Q: What is the target, and where does the binder sit?

A: It is a bacterial DUF2203 family protein, possibly a single domain of it. The site spans helices, a short strand and neighbouring loops.

Q: The target sequence is: MPFSDFRVFTIEEANALVPKIARLTERTQRRLDALGAPVDGDKDGLDDAARRIIETWARSVLVHGGQPKGVFTVDFRAPDPNLLWCWAPGERAICHRHFTWESFRDRVSISQRDDFWPGRN

The starting nanobody is: QVQLVESGGALVQPGGSLRLSCAASGFTFGPLIMRWYRQAPGKEREWVAGMTVYNGRTSYEDSVKGRFTISRDDARNTVYLQMNSLKPEDTAVYYCNVLSNPSYWGQGTQVTVSS

Co-folded model of the target and the binder:
């Protein structure tokens, strides 16, 4: 039900949002770093605090129309209803895609660099 | 379905080395923090080492610092515990723990250090 309501993005529209998504994600990573070294999970409520920080990141991504699919990866609904533009931290632009039934591990390049057999996706 | 599979536990002499592996699969959200715990007979499970996945930050319980090293294969969602200079007090079942949402535990691998 919510999937049919997600904003559709051309690659250009998704790329326009990447700087904002990247900044939100970097801020989230700093907040997780501030929890300190990854000691025992029950110490000082570490795991509960980490979960809350991740949930805040996910909600922020959703507000912008992105789909938070893994810790720090974000998908955007493409005009092809079977396809998602896929972003991960460190990527300055959308350069990968995967089918809606796939996950981050299955993503493929959308650039002409993925060019031995033409554009198989 | 999330699966954590530990391996590498063995019987080893004091001063020996072992490398434990924990292969993780099936996560919708990738692991956030990976940890090793151990439980000796008749004792409570205790934390040994941890790693934050996205930046590789590590931490160790004091009695294993300098002897144990946690590491990760970035390509495979596999975390390792390299254990050197093993002592009889390191004898325990070693468990992999992964914080994702929620936390997950492996079934453990037995390490025995005995002469």
């Amino acid at each position: 039900m919510p999937f049919s309501d997600f904003r559709v993005f051309t690659i250009e529209e998704a790329n326009a949002l990447v700087p904002k998504i990247a900044r939100l994600t970097e801020r989230t990573q700093r907040r997780l770093d501030a929890l300190g070294a990854p000691v025992d999970g029950d110490k000082d409520g570490l795991d509960d605090a980490a979960r809350r920080i991740i949930e805040t990141w996910a909600r922020s991504v959703l507000v912008h129309g992105g789909q938070p699919k893994g810790v720090f990866t974000v998908d955007f609904r493409a005009p092809d209803p079977n396809l998602l533009w896929c972003w991960a931290p460190g990527e300055r632009a959308i350069c990968h895609r995967h089918f809606t039934w796939e996950s981050f591990r299955d993503r493929v390049s959308i650039s002409q660099r993925d060019d031995f057999w033409p554009g198989r996706n | 379905q999330v699966q954590l599979v530990e391996s590498g536990g063995a019987l080893v002499q004091p001063g020996g080395s072992l490398r434990l592996s924990c292969a993780a699969s099936g996560f919708t959200f990738g692991p956030l923090i990976m940890r090793w715990y151990r439980q000796a007979p008749g004792k409570e499970r205790e934390w040994v080492a941890g790693m934050t996945v996205y930046n590789g930050r590590t931490s160790y319980e004091d009695s294993v610092k300098g002897r144990f090293t946690i590491s990760r294969d970035d390509a495979r969602n596999t975390v390792y515990l390299q254990m050197n200079s093993l002592k009889p007090e390191d004898t325990a079942v070693y468990y992999c723990n992964v914080l994702s949402n929620p936390s997950y535990w492996g079934q453990g691998t037995q390490v025995t250090v005995s002469s």

How do they meet?

A: Every structure and binding outcome here comes from computation, not experiment. Numbering is sequential along each chain, without an antibody scheme. The binder's CDR1 reaches target Ile54, Lys69 and Gly70, while CDR2 meets target Asp33, Pro38 and Phe72. Binder Arg35 and framework residues Tyr37 and Trp47 hold the target loop from Val39 to Gly41. Each step is compared with the reference, the best design so far.

Q: Step 1 swaps in F29Y, Y54I and S103Y. What happens?

A: A large predicted loss. Binder Tyr54 in the reference lies against target Gln29, Leu32 and Phe72 and hydrogen-bonds to Asp33, which an isoleucine side chain cannot do. The variant has no reliable pose, so the cause stays uncertain.

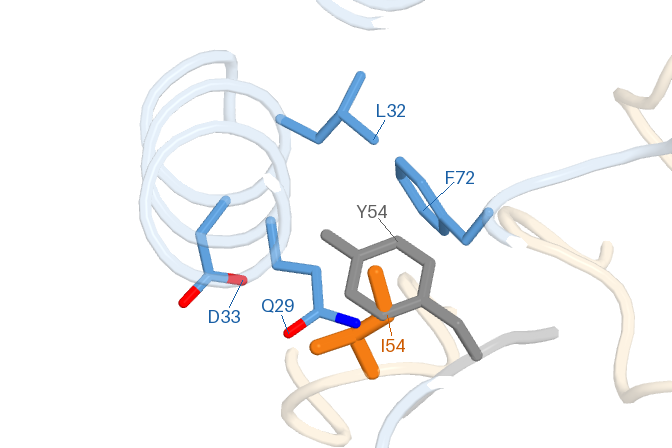
Y54I beside target Gln29, Leu32, Asp33 and Phe72, with the old side chain gray, the new orange and target residues blue. Dashes in these pictures mark polar contacts in a single prediction; only those that persist from model to model count as bonds in the text.

Q: What about T52L and Y54H in CDR2?

A: They come out ahead in the prediction and enter the reference. Binder His54 keeps tyrosine's packing and its hydrogen bond to target Asp33, though not its backbone bonds. Binder Leu52 grazes target Leu32, Asp33 and Pro38. A smaller polar ring may suit this partly acidic patch, but neither swap is isolated.

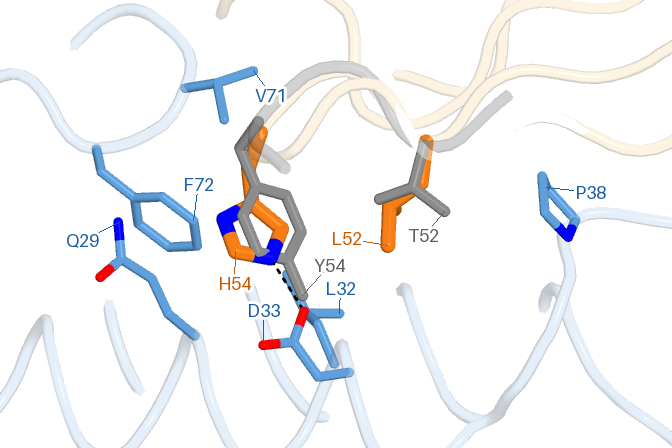
Y54H and T52L near target Gln29, Asp33, Pro38 and Phe72.

Q: And L32F with S59T?

A: This is a predicted gain, and both carry forward. In CDR1, Phe32 retains target Ile54 and trades Ala50 for Val71 and Phe72, plausibly spanning this hydrophobic patch better than leucine. Binder Thr59 exchanges a hydrogen bond to target Pro38's backbone for contact with Val39. Either swap could contribute.

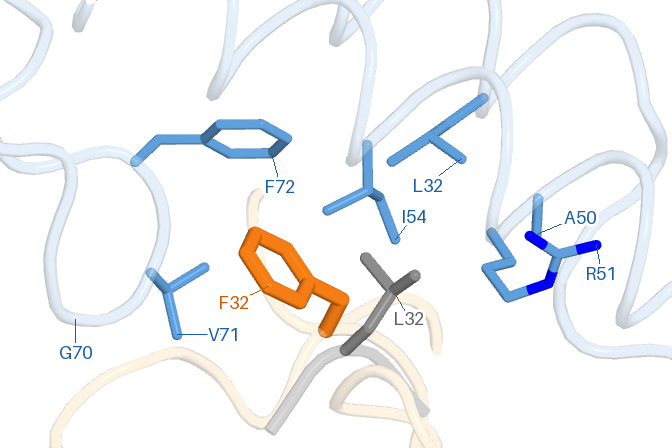
L32F among target Ala50, Ile54, Val71 and Phe72.

Q: How do F29L and F32I fare?

A: They are expected to hurt, so the reference stays. Binder Leu29 keeps target Ile54 and Trp57 but loses Ala58, Pro68 and Lys69, while binder Ile32 reaches only Ile54. The smaller side chains seem to cover less surface.

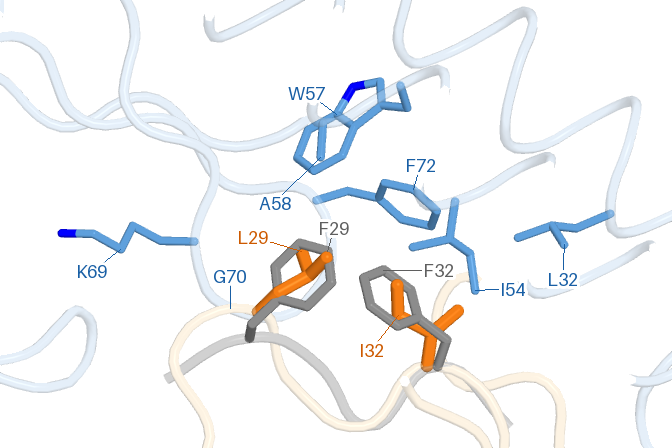
F29L and F32I near target Ile54, Trp57 and Phe72.

Q: Step 5 pairs F29L with I33F. What follows?

A: It falls far behind in the prediction. Binder Ile33 in the reference rests on target Ala37 and Pro38, where a ring might crowd the loop. The variant cannot be placed dependably, so that is conjecture.

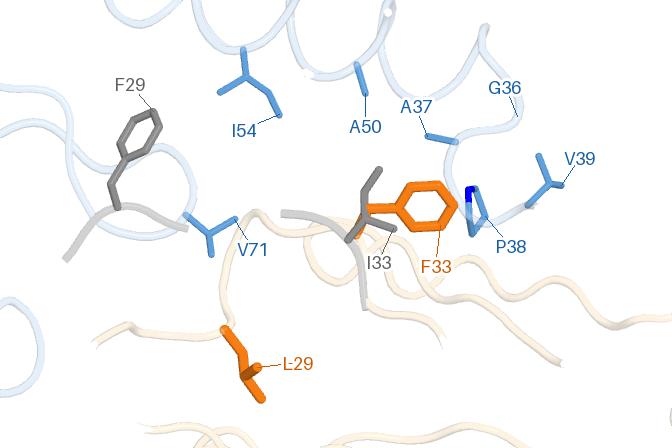
F29L and I33F laid onto the earlier pose, near target Ala37, Pro38 and Ile54.

Q: What about F32D and G50R?

A: The predicted loss is large. Aspartate puts a charge where binder Phe32 meets hydrophobic side chains, and arginine adds bulk where binder Gly50 skims target Pro38. Either could be costly, but no trustworthy pose emerges.

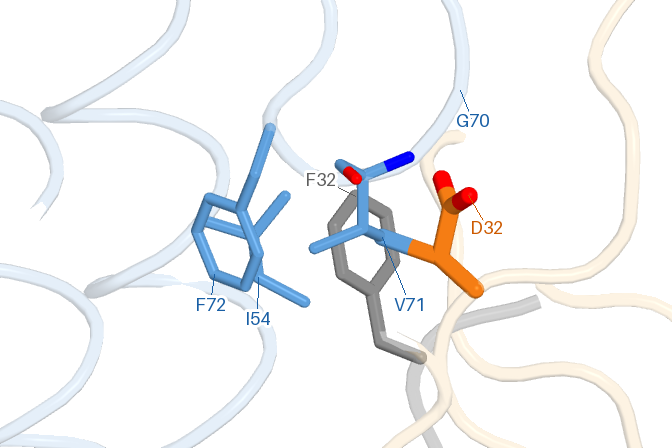
F32D beside target Ile54, Val71 and Phe72.

Q: And G30E with F32L?

A: These are expected to hurt badly. Binder Glu30 gains a salt bridge to target Arg105, but its backbone bond moves from target Gly70 to Lys69. Binder Thr28 also loses Gly70, and binder Leu32 misses target Phe72. The new charge pair apparently cannot compensate.

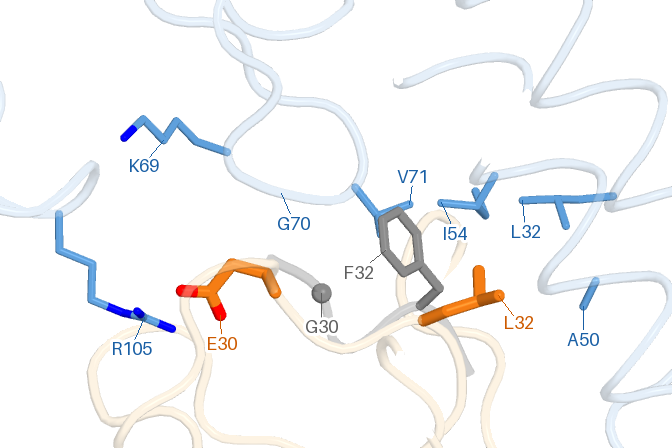
F32L and G30E near target Ile54, Lys69, Gly70 and Arg105.

Q: What do F32L, G50S and S103R do?

A: They bring a large predicted loss. Binder Ser50 adds hydrogen bonds to the target backbone at Pro38 and Val39, and Arg103 in CDR3 pairs with target Asp42. Yet binder Leu32 gives up target Val71 and Phe72, suggesting that extra polar contacts do not replace that packing.

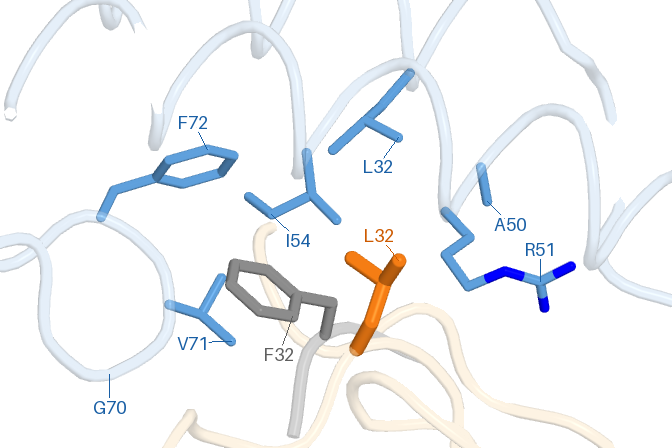
F32L beside target Ile54, Val71 and Phe72.

Q: And G30S with F32L?

A: This pair comes out far behind in the prediction. Binder positions 28 and 30 lose their backbone bonds to target Gly70, and leucine again falls short of target Phe72. Glycine may permit a close approach that even serine disturbs.

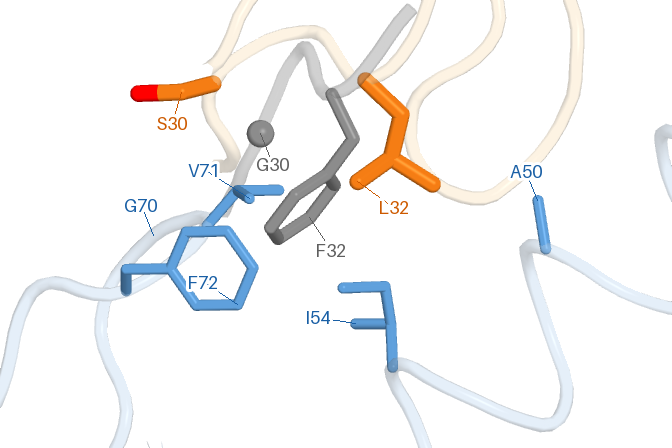
F32L and G30S near target Ile54, Gly70 and Val71.

Q: Step 10 combines N55D, R57P and S103N. How does it do?

A: It is expected to hurt greatly. In the reference, binder Asn55 hydrogen-bonds to target Asp33, and binder Arg57 to its backbone. Aspartate could repel that acid, and proline cannot donate a hydrogen bond, though there is no dependable pose to confirm either idea.

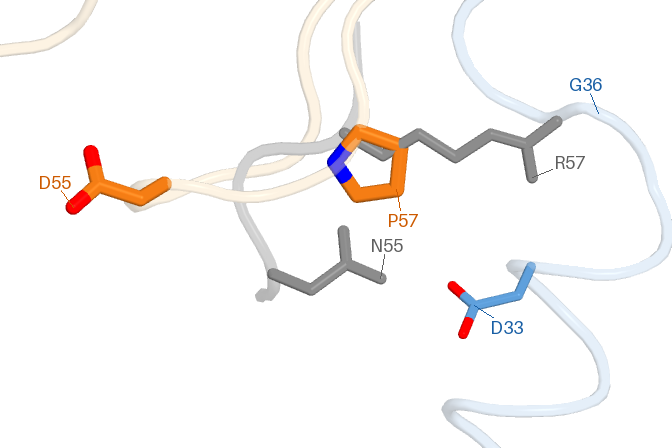
R57P and N55D laid onto the earlier pose, beside target Asp33 and Gly36.

Q: What about F29L, T59S and P102G?

A: A predicted gain makes this the new reference. Binder Ser59 restores the hydrogen bond to target Pro38's backbone. Binder Leu29 keeps only target Pro68 and Lys69, binder Thr28 now leans on Lys69, and position 102 has no lasting contact either way. Leucine is evidently tolerated at 29, but no swap earns sole credit.

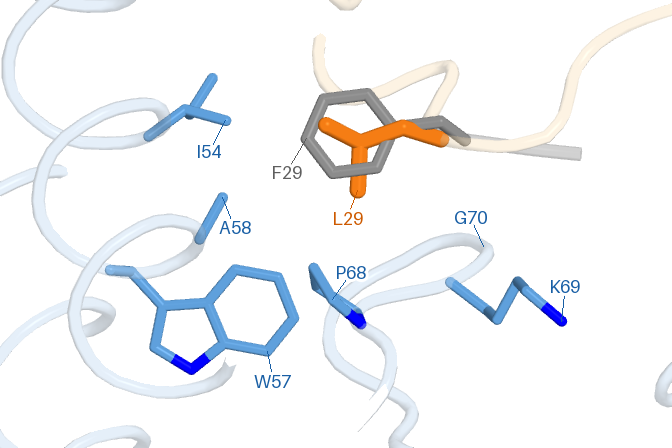
F29L near target Ile54, Trp57, Pro68 and Lys69.

Q: And F32M with S59P?

A: The prediction puts them far behind. Binder Met32 keeps phenylalanine's partners, but binder Pro59 loses the bond to target Pro38. Binder Arg35 and Thr28 also lose their bonds to the target backbone, so the disturbance appears to spread.

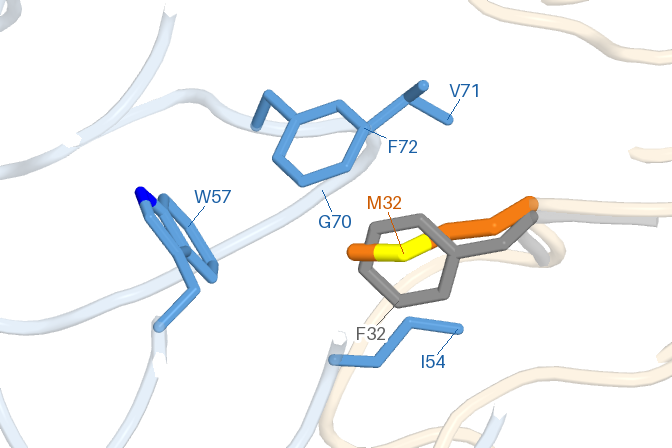
F32M beside target Ile54, Val71 and Phe72.

Q: How do F32W and R35S compare?

A: They give a large predicted loss. Binder Trp32 adds target Trp57 to its partners, but binder Ser35 forfeits arginine's salt bridge to target Asp47 and its bond to Val39. Binder Tyr37 also loses its bonds to target Asp40 and Gly41. Losing this network probably outweighs the added packing.

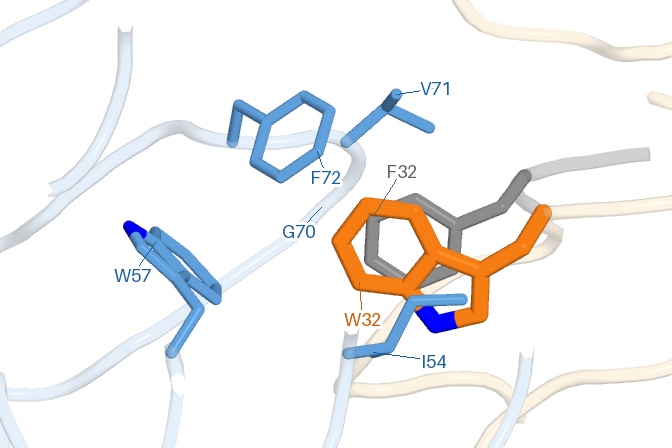
F32W among target Ile54, Trp57, Val71 and Phe72.

Q: What about G30S with S59P?

A: Together they are expected to hurt severely. Binder Ser30 touches target Gly70 without glycine's backbone bond, and binder Pro59 rests on target Val39 instead of bonding to Pro38. Here, touching seems a poor substitute for hydrogen bonding.

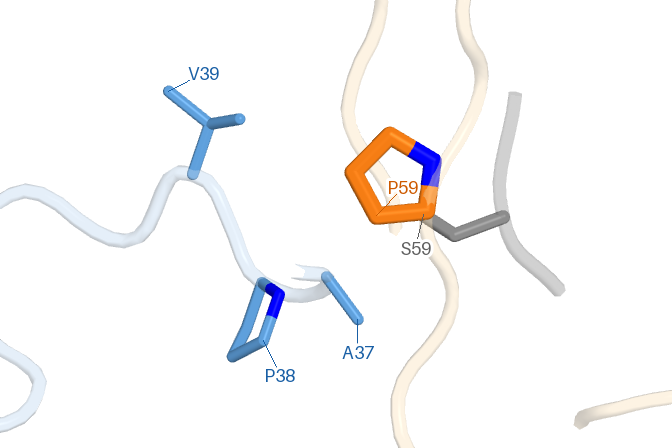
S59P beside target Ala37, Pro38 and Val39.

Q: Step 15 brings L29W and G50Y. What is the result?

A: It comes out behind in the prediction. Binder Trp29 adds target Ala58, and binder Tyr50 lies against target Ala37 and Pro38. However, binder Arg35 and Tyr37 lose their hydrogen bonds to that same loop, perhaps because the added bulk displaces it.

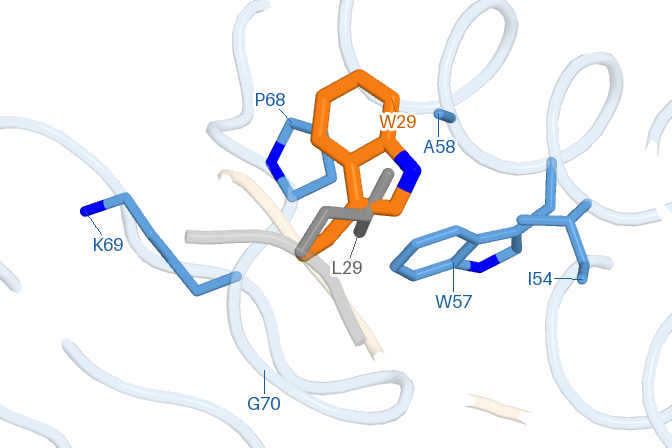
L29W near target Ala58, Pro68 and Lys69.

Q: And L29N with S100T?

A: That is a predicted loss. Binder Asn29 trades packing against target Lys69 for a bond to its backbone, and binder Thr28 stops leaning there too. Binder Thr100 loses serine's faint touch on target Ile54. These modest changes leave the cause unclear.

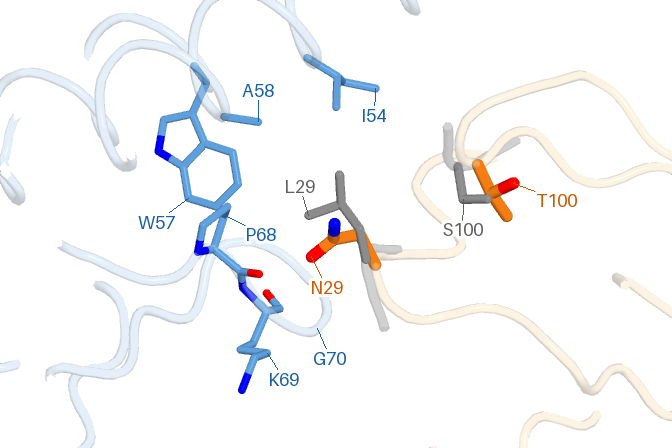
L29N and S100T near target Ile54, Pro68 and Lys69.

Q: What do G30P and L99K do?

A: They land far behind in the prediction. Binder Lys99 adds a salt bridge to target Asp47, but binder Pro30 and Thr28 lose the backbone bonds to target Gly70. Proline is rigid and lacks a backbone NH, which may disrupt this pairing.

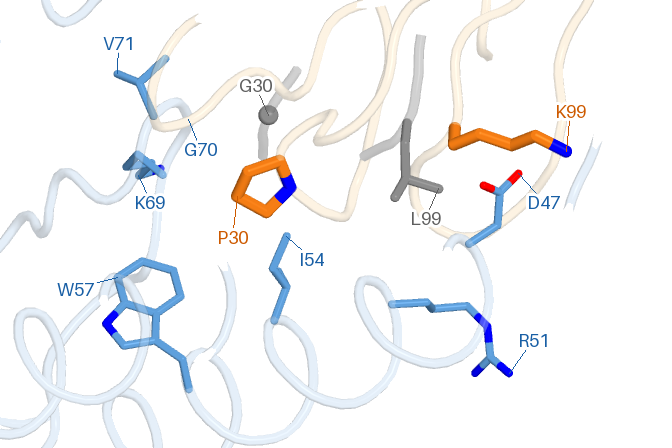
G30P and L99K near target Asp47, Lys69 and Gly70.

Q: And G50R with L99Q?

A: These swaps are expected to hurt. Binder Arg50 bonds to target Gly36's backbone, and binder position 99 moves from target Asp47 to Arg51. The pose shifts and binder Arg35 and Tyr37 lose their hydrogen bonds to the loop, a plausible cause.

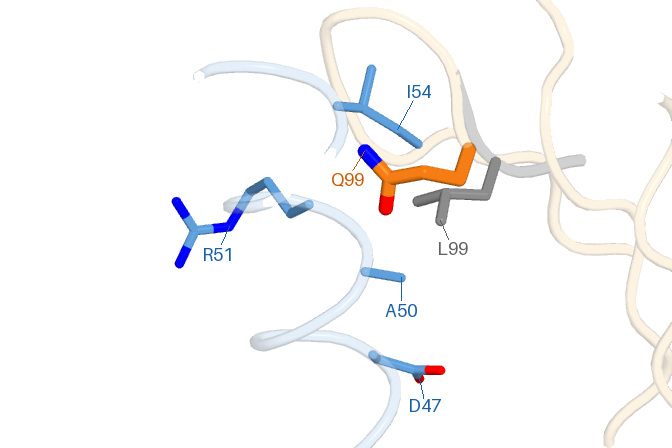
L99Q beside target Asp47, Ala50, Arg51 and Ile54.

Q: What about L29F, F32I and N101S?

A: The result is a predicted loss. Binder Phe29 spreads over more surface, but binder Ile32 misses target Val71 and Phe72, and the backbone pairing with target Gly70 disappears. Binder position 101 only brushes target Arg51 either way. A ring at 29 does not seem to replace one at 32.

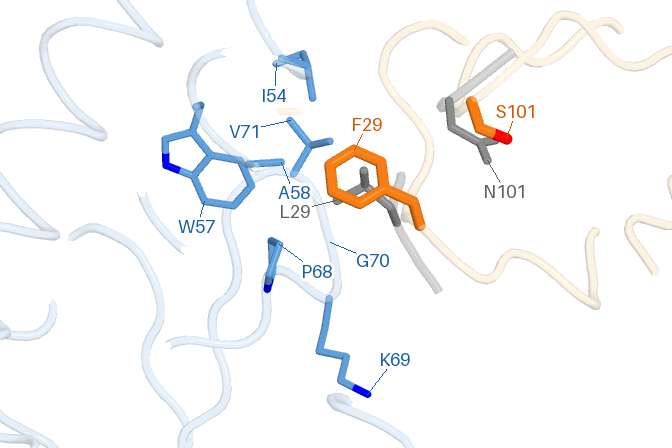
L29F and N101S near target Ile54, Trp57, Pro68 and Val71.

Q: Which design is best overall?

A: The one from step 11, far ahead of the start in the prediction, with a confidently modelled interface. It carries F29L, L32F, T52L, Y54H and P102G.

Its sequence is: QVQLVESGGALVQPGGSLRLSCAASGFTLGPFIMRWYRQAPGKEREWVAGMLVHNGRTSYEDSVKGRFTISRDDARNTVYLQMNSLKPEDTAVYYCNVLSNGSYWGQGTQVTVSS

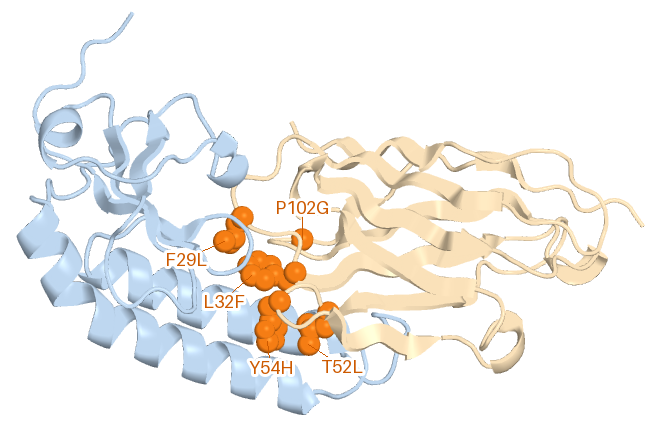
The final complex, target pale blue and binder pale orange, with side chains that differ from the start as orange spheres.

Q: What does this target want from a binder?

A: The swaps come in groups, so individual preferences are inferences. The predictions favor binder Phe32 against target Ile54, Val71 and Phe72, and a hydrophobic residue such as leucine at binder position 29. They also favor binder Gly30, whose backbone joins Thr28's in pairing with target Gly70.

In CDR2, they favor hydrophobic Leu52, hydrogen-bond donors His54 and Asn55 facing target Asp33, and Arg57 and Ser59 beside target Pro38. Binder Arg35, Tyr37 and Trp47 hold the adjoining target loop, with Arg35 also pairing with target Asp47.

The predictions disfavor designs that replace binder Phe32, enlarge Gly30 or Gly50, or put proline at 57 or 59. Added salt bridges and bulk are not expected to help when they cost the central packing or the hydrogen bonds to the target backbone.